# Substitutions in a nanobody against a DUF952 domain-containing protein

The target was a DUF952 domain-containing protein from the Terrabacteria group.

Target sequence: MKLTRTIFHITTRREWERALGQREYRAQSLEREGFIHCSTPSQILAVAEAFFSGHRGLVLLCIDPARLTSPLFYEGPEDYSYGYFPHVYGPVNLEAVSAVLPFDPGPDGRFHLPEGVPK

Starting nanobody, numbered sequentially: QVQLVESGGGLVQAGGSLRLSCAASGRTFDIYLMAWFRQAPGKEREFVAAVLRSGRTKYADSVKGRFTISRDNAKNTVFLQMNSLKPEDTAVYYCAARVRSPGELFYGGEAYWGQGTQVTVSS

Computed backbone of the complex, before any changes:
């Protein structure tokens, strides 16, 4: 049985375009913290509201964990109510990114999961 | 603030073993994860192994079966037992500690790094 559940990463369109030129995606957290922050489907909207409210020019990277070449860890303090978060301990290889979707707040100022998220 | 001090590095022949230690001091109560990373000359720093306060462990594919991470929660010390060492394991090994961020979401927070300890594996 293989894990097929998509994980998500919020970044800017400009950062994604830079990754295309560099042939891999690197977030600033790799240098500062040692990994790239990702979210499960049940976590992503809470993360967007908590940390990206008021930001525009955002995209949602949809990542297939089975195609990642860097280690993937679900981790965090065990008492967090949203459970463990996926952390990618290295760059995200572009082949693992199955979709890149616009992810700005809607007209109501709130984030909604965009259409086109892979299953 | 957290301070991390690594020890146990050195020169070893291929096939040999070394045990690294990393002692955390300062505000250690909030540390939920300790980890080892390594950086070989001319390469980017890469993940090696991590252990949560609960004892749960994770490993990079390149070291699985050869390296074992463990921790002593009472002393906030993490260990890396390195067996069957290969020349490609030559690197500076860094200890890292992650402290919990405020609130219910684990997104952002503080990471602390040690100064590193050299491991050299000769053929």
């Amino acid at each position: 049985m293989k894990l097929t559940r998509t994980i998500f990463h919020i970044t800017t369109r400009r950062e994604w375009e830079r990754a295309l030129g560099q042939r891999e995606y690197r977030a600033q957290s790799l240098e500062r913290e040692g990994f790239i922050h990702c979210s499960t489907p049940s976590q992503i909207l809470a993360v967007a509201e908590a940390f990206f409210s008021g930001h525009r020019g955002l995209v949602l990277l949809c990542i297939d964990p089975a195609r990642l070449t860097s280690p993937l860890f679900y981790e965090g303090p065990e008492d967090y109510s949203y459970g463990y978060f996926p952390h990618v301990y290295g760059p995200v290889n572009l082949e693992a990114v199955s979709a890149v979707l616009p992810f700005d707040p809607g007209p109501d100022g709130r984030f909604h999961l965009p259409e086109g998220v892979p299953k | 603030q957290v301070q991390l001090v690594e020890s146990g590095g050195g020169l070893v022949q291929a096939g040999g073993s070394l045990r690294l230690s990393c002692a955390a001091s300062g505000r250690t109560f909030d540390i939920y994860l300790m980890a080892w990373f390594r950086q070989a000359p001319g390469k980017e720093r890469e993940f090696v192994a991590a252990v949560l306060r609960s004892g749960r462990t994770k490993y990079a594919d390149s070291v699985k079966g050869r390296f074992t991470i463990s921790r002593d929660n009472a002393k906030n010390t993490v260990f890396l037992q390195m067996n069957s060492l290969k020349p490609e394991d030559t690197a500076v090994y860094y200890c890292a500690a992650r402290v919990r961020s405020p609130g219910e979401l684990f997104y952002g927070g503080e990471a602390y790094w040690g100064q590193g300890t050299q491991v050299t594996v000769s053929s």

All structures and binding outcomes here were predicted by computation, not measured.

## CDR3 and its neighbors in CDR1 and CDR2

The first step was R56M+R98F, and predicted binding deteriorated sharply against the starting design, which remained the template. Binder R56 in CDR2 had no steady partner, but R98 in CDR3 formed a salt bridge with target E33 and lay against target F35. The variant could not be placed reliably on the target. Removing the charge pair was the likeliest cause, although the two substitutions were not separated.

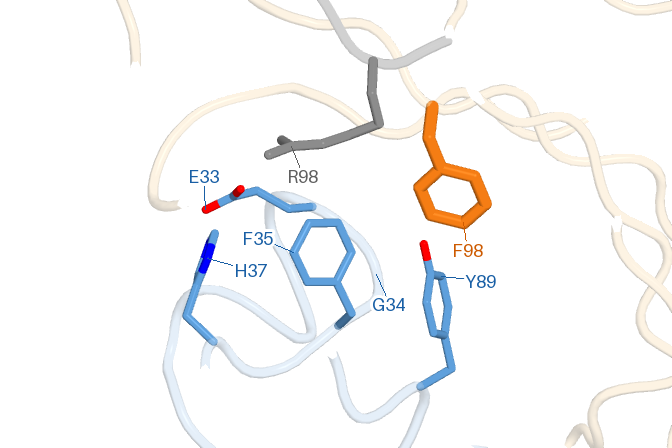
R98F is shown near target E33, G34 and F35, with the old side chain gray, the new one orange and target residues blue. Throughout, dashed lines are the polar contacts of just the one model drawn; the text counts only contacts that most of the models share.

Y107T came next, and the computed verdict was inconsequential. In CDR3, binder Y107 spanned a largely hydrophobic patch of target H37, V47, F51 and F52, of which threonine reached only H37 and F51. Binder L105 also left target Y82, while framework E44 gained a salt bridge to target R26, perhaps offsetting the losses. The template kept its tyrosine.

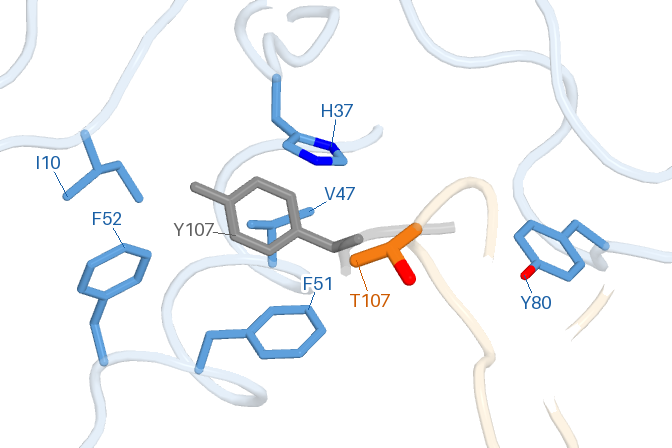
Y107T is shown with target H37, V47, F51 and F52.

What L33H+S54N did to predicted binding was weaken it, and the pair was dropped. Binder L33 in CDR1 had rested against target E75, and S54 in CDR2 had hydrogen-bonded to target E78. Both replacements can form hydrogen bonds to a carboxylate, but no dependable complex emerged to show which was at fault.

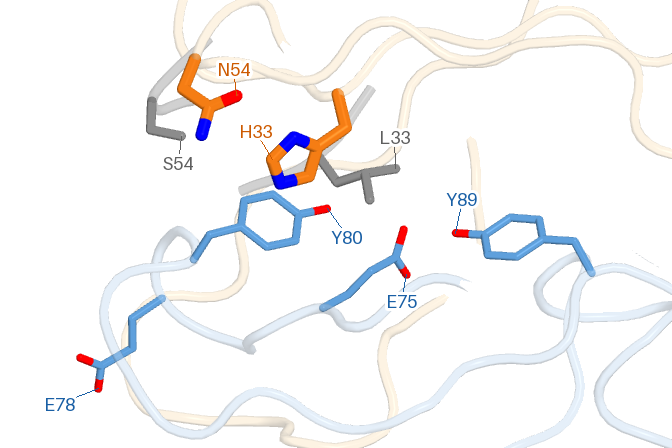
L33H+S54N is shown with target E75 and E78.

For the CDR3 pair R100M+E104F, modelled binding deteriorated, leaving the template unchanged. Binder R100 had leaned on target P77 and paired with target D79, whereas binder E104 only grazed target Y80, S81 and Y82. The step traded two charged side chains for hydrophobic ones and gave up the salt bridge, but the resulting binding mode was too uncertain to interpret.

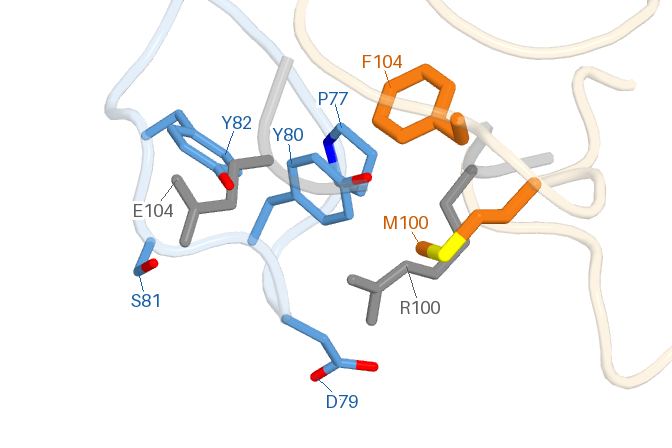
R100M+E104F is shown with target P77, D79, Y80 and Y82.

On R100Y+F106P, the computed verdict was strongly beneficial, and this became the template. Binder Y100 gave up the salt bridge to target D79 but lay against target P77 and Y80, rings well suited to an aromatic neighbor. Binder P106 kept the phenylalanine's contacts with target P77, Y80 and F85 and released E75, G76 and H87. Elsewhere, target F73 exchanged binder F47 for L33 and L52, and binder E44 paired with target R26. Proline may have stiffened CDR3 or made room for the tyrosine, but the gain belonged to the pair.

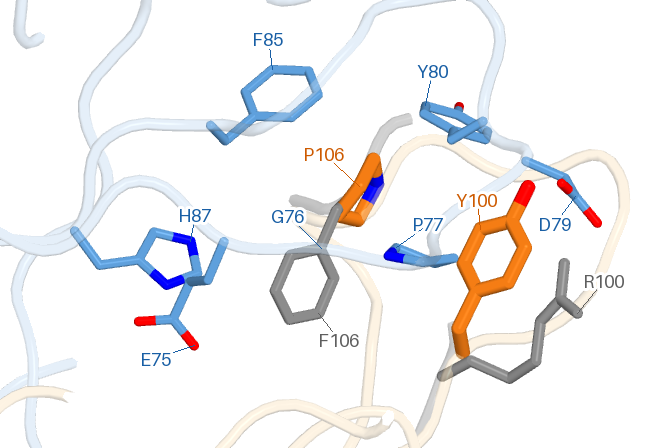
R100Y+F106P is shown with target P77, D79, Y80 and F85.

What Y107T did on this new template was weaken predicted binding severely, so Y107 stayed. The tyrosine had been seated on target H37, V47 and F51, and with threonine the nanobody found no convincing orientation. The same substitution had been tolerated in the starting design, which suggested that the remodelled CDR3 depended more heavily on this ring.

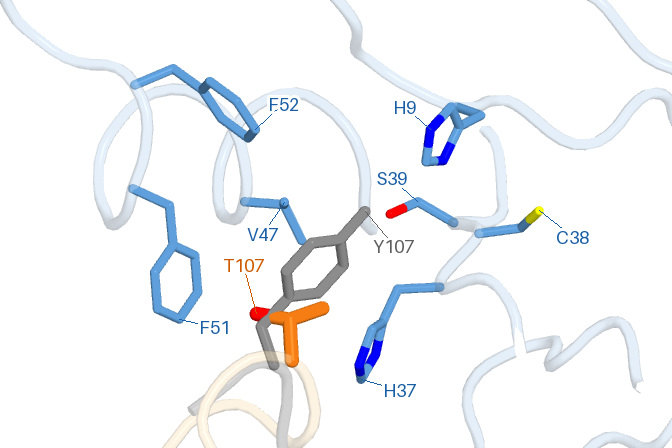
Y107T is shown with target H37, S39, V47 and F51.

## CDR1 and the target loop around G76

With Y32N, predicted binding improved, and the substitution joined the template. Binder Y32 had lain across target G76 and P77, whereas asparagine hydrogen-bonded to the G76 backbone. Binder Y100 gained contact with target G76, and L105 with target F85. In exchange, binder L52 left target Y84, and binder E104 and L105 lost their backbone hydrogen bonds to target Y80. A small amide plausibly suited the accessible glycine backbone while leaving space for binder Y100.

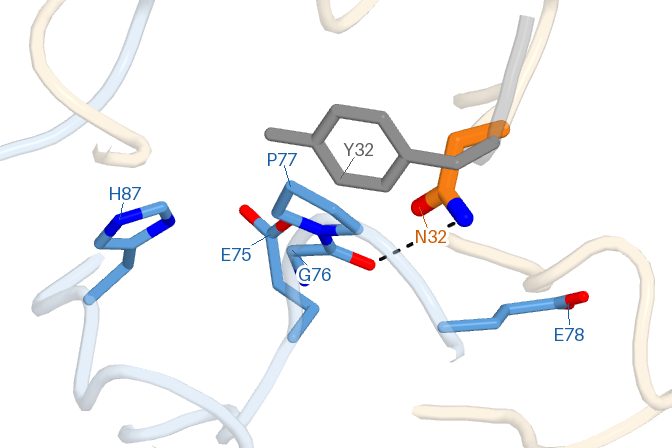
Y32N is shown with target E75, G76 and P77.

## CDR2 at the F73 strand and CDR3 near F51

The computed verdict on K58N was strongly detrimental, and the template kept lysine. In CDR2, binder K58 ran along target P71 and F73 and hydrogen-bonded to the backbone of target L72. Asparagine preserved that bond and the F73 contact but no longer reached P71. Lysine's long aliphatic stem may therefore have mattered, although so modest a change in contacts hardly explained so large a drop.

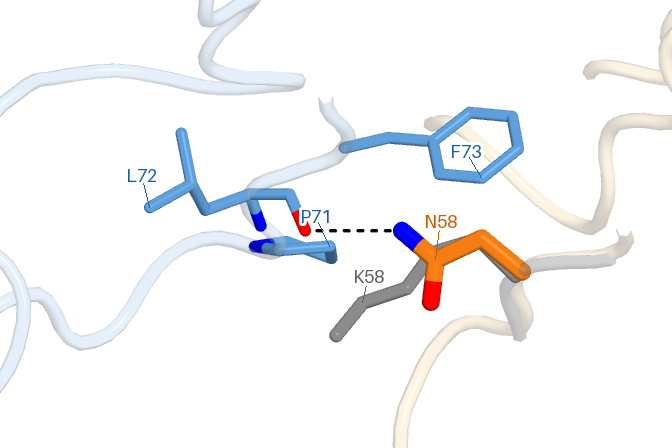
K58N is shown with target P71, L72 and F73.

The predicted effect of G103I was to weaken binding greatly, and it was discarded. Binder G103 in CDR3 only brushed target Y80, and the isoleucine variant had no well-defined placement. Contacts gave no explanation here. The loop may have needed a backbone conformation open to glycine, or lacked room for a branched side chain.

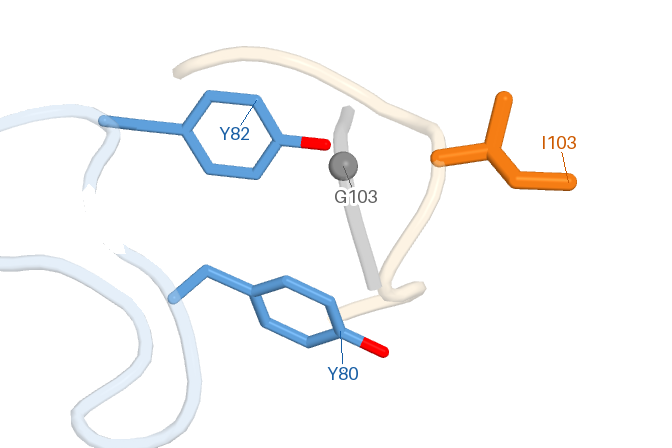
G103I is shown with target Y80 and Y82.

For G108D, also in CDR3, modelled binding deteriorated, so glycine was retained. Binder G108 had scarcely reached target F51. Aspartate pressed against that ring, and binder P106 lost contact with target P77. A carboxylate is costly to strip of water and gets little back from phenylalanine, which probably made the added contact a poor one.

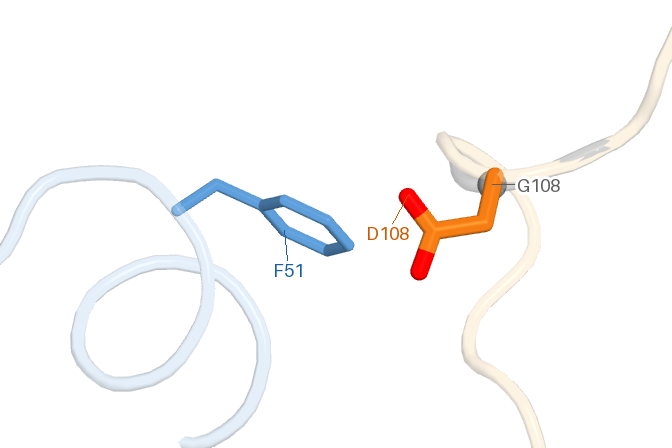
G108D is shown with target F51.

R56Y was judged strongly detrimental in the prediction and was not kept. Though unengaged at the start, binder R56 by now hydrogen-bonded to the backbone of target Y74 and lay against target Y84. Tyrosine abandoned both for target F73. Binder Y100 picked up target E75 and H87, but that apparently did not make up for losing arginine's reach and backbone bond.

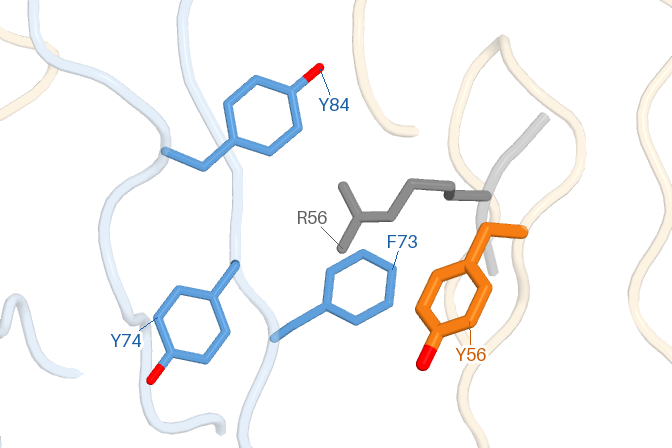
R56Y is shown with target F73, Y74 and Y84.

What R56S+Y107L did to computed binding was weaken it sharply, and the template stood. Binder S56 lost the arginine's hold on target Y74 and Y84 and merely skimmed target F73. Binder L107 retained target H37 and F51 but not V47 or F52, so leucine, although hydrophobic, covered less of the patch than tyrosine. Either loss, or both, could have been responsible.

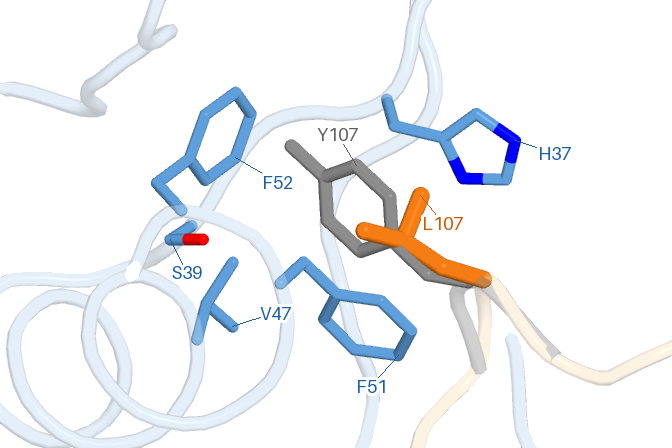
Y107L is shown with target H37, V47, F51 and F52.

With S54T, predicted binding persisted essentially unchanged, and serine stayed in the template. Binder S54 now made only glancing contact with target E78, while threonine sat more fully against it. An extra methyl beside a flexible, charged side chain presumably offered little.

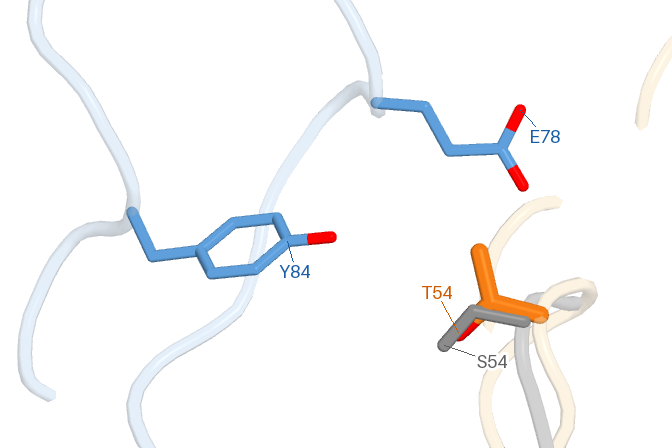
S54T is shown with target E78 and Y84.

For Y107N+A111I, the computed verdict was strongly detrimental, and neither was carried forward. Binder Y107 had covered target H37, V47, F51 and F52, and binder A111, further along CDR3, had touched target E33. The variant yielded no trustworthy complex. A small polar group on the hydrophobic patch recalled the second Y107T step, but isoleucine could also have crowded the target glutamate.

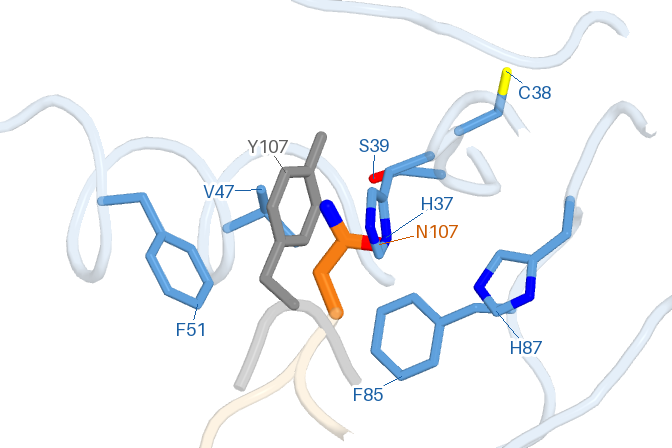
Y107N is shown with target H37, V47 and F51.

## The surface around target E75 and P77

A50Y was predicted to weaken binding greatly, so the template kept alanine. At the base of CDR2, binder A50 touched target F73. Tyrosine extended to target E75 and Y89 as well and hydrogen-bonded to E75, while binder E44 and F47 gained contact with target R26 and F73, respectively. However, binder L33 lost target F73 and E75, and binder N32 lost its bond to target G76. The large ring seemed to win its contacts by displacing CDR1.

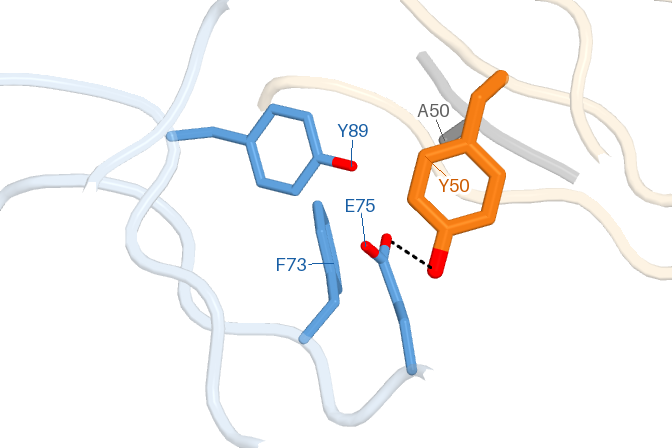
A50Y is shown with target F73, E75 and Y89.

For N32F+R53L, modelled binding deteriorated steeply, and the pair was set aside. Phenylalanine's side chain could not replace the hydrogen bond from binder N32 to target G76, while binder R53 in CDR2 had been only loosely near target E78. The lost bond was a natural suspect, but removing a positive charge beside this acidic stretch might also have hurt. No reliable geometry was available to decide.

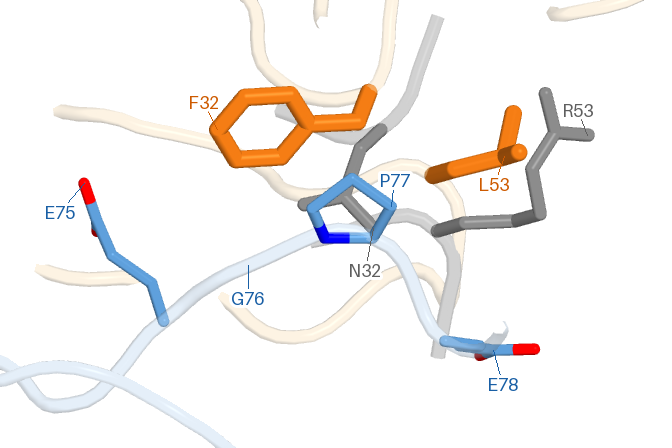
N32F+R53L is shown with target G76, P77 and E78.

The reversion Y100R drew a strongly detrimental computed verdict, and tyrosine remained. In the template, binder Y100 hydrogen-bonded to target E75 and rested on target G76 and P77. With arginine, the complex could not be modelled with confidence. This isolated the value of Y100 alongside binder P106 and N32, probably as a ring and hydroxyl working together, but left the proline's own contribution unknown.

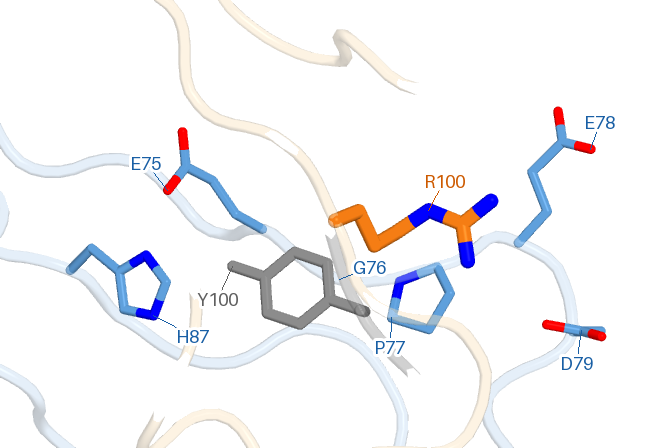
Y100R is shown with target E75, G76, P77 and D79.

## The base of CDR3 at target E33

What A111T did to predicted binding was strengthen it, and it entered the template. Binder A111 had simply touched target E33. Threonine kept that contact and added a hydrogen bond to the same residue's backbone, although framework W113 lost its own contact with target E33. The likely advantage was a hydroxyl placed within reach of the main chain with little added bulk.

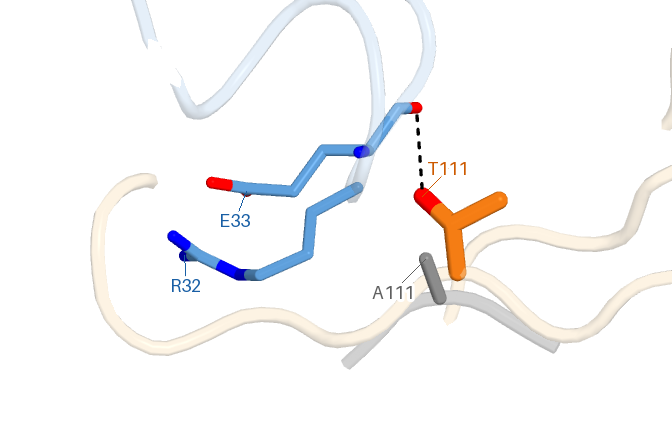
A111T is shown with target R32 and E33.

## The whole interface

The best design carried Y32N+R100Y+F106P+A111T. It was predicted to bind far better than the starting nanobody, with a confidently modelled interface.

Final nanobody: QVQLVESGGGLVQAGGSLRLSCAASGRTFDINLMAWFRQAPGKEREFVAAVLRSGRTKYADSVKGRFTISRDNAKNTVFLQMNSLKPEDTAVYYCAARVYSPGELPYGGETYWGQGTQVTVSS

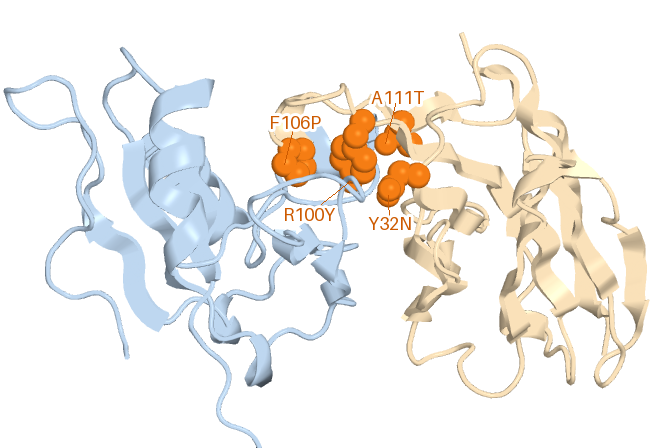
The final complex is shown with the target pale blue, the binder pale orange and side chains that differ from the start as orange spheres.

In CDR3, the predictions favored aromatic side chains at two positions: Y100 against target E75, G76 and P77, and Y107 across target H37, V47, F51 and F52. Between them, binder L105 and P106 supplied nonpolar contact around target F85. Binder R98 kept its salt bridge to target E33, and framework F37, F47 and W113 covered the surface around target G34 and Y89, although none of these supporting residues was tested alone.

The predictions also favored polar side chains able to reach the target's backbone: compact N32 and T111 for target G76 and E33, and long R56 and K58 for target Y74 and L72. The long pair also lay against target rings, and at binder position 58 the hydrogen bond alone appeared insufficient.

They disfavored bulk at binder A50 and G103, an acid at position 108 beside target F51, replacement of binder R56 or K58, and a smaller residue at 107 once CDR3 had been remodelled. Added contact did not by itself improve predicted binding, and a substitution tolerated on one template could be costly on the next.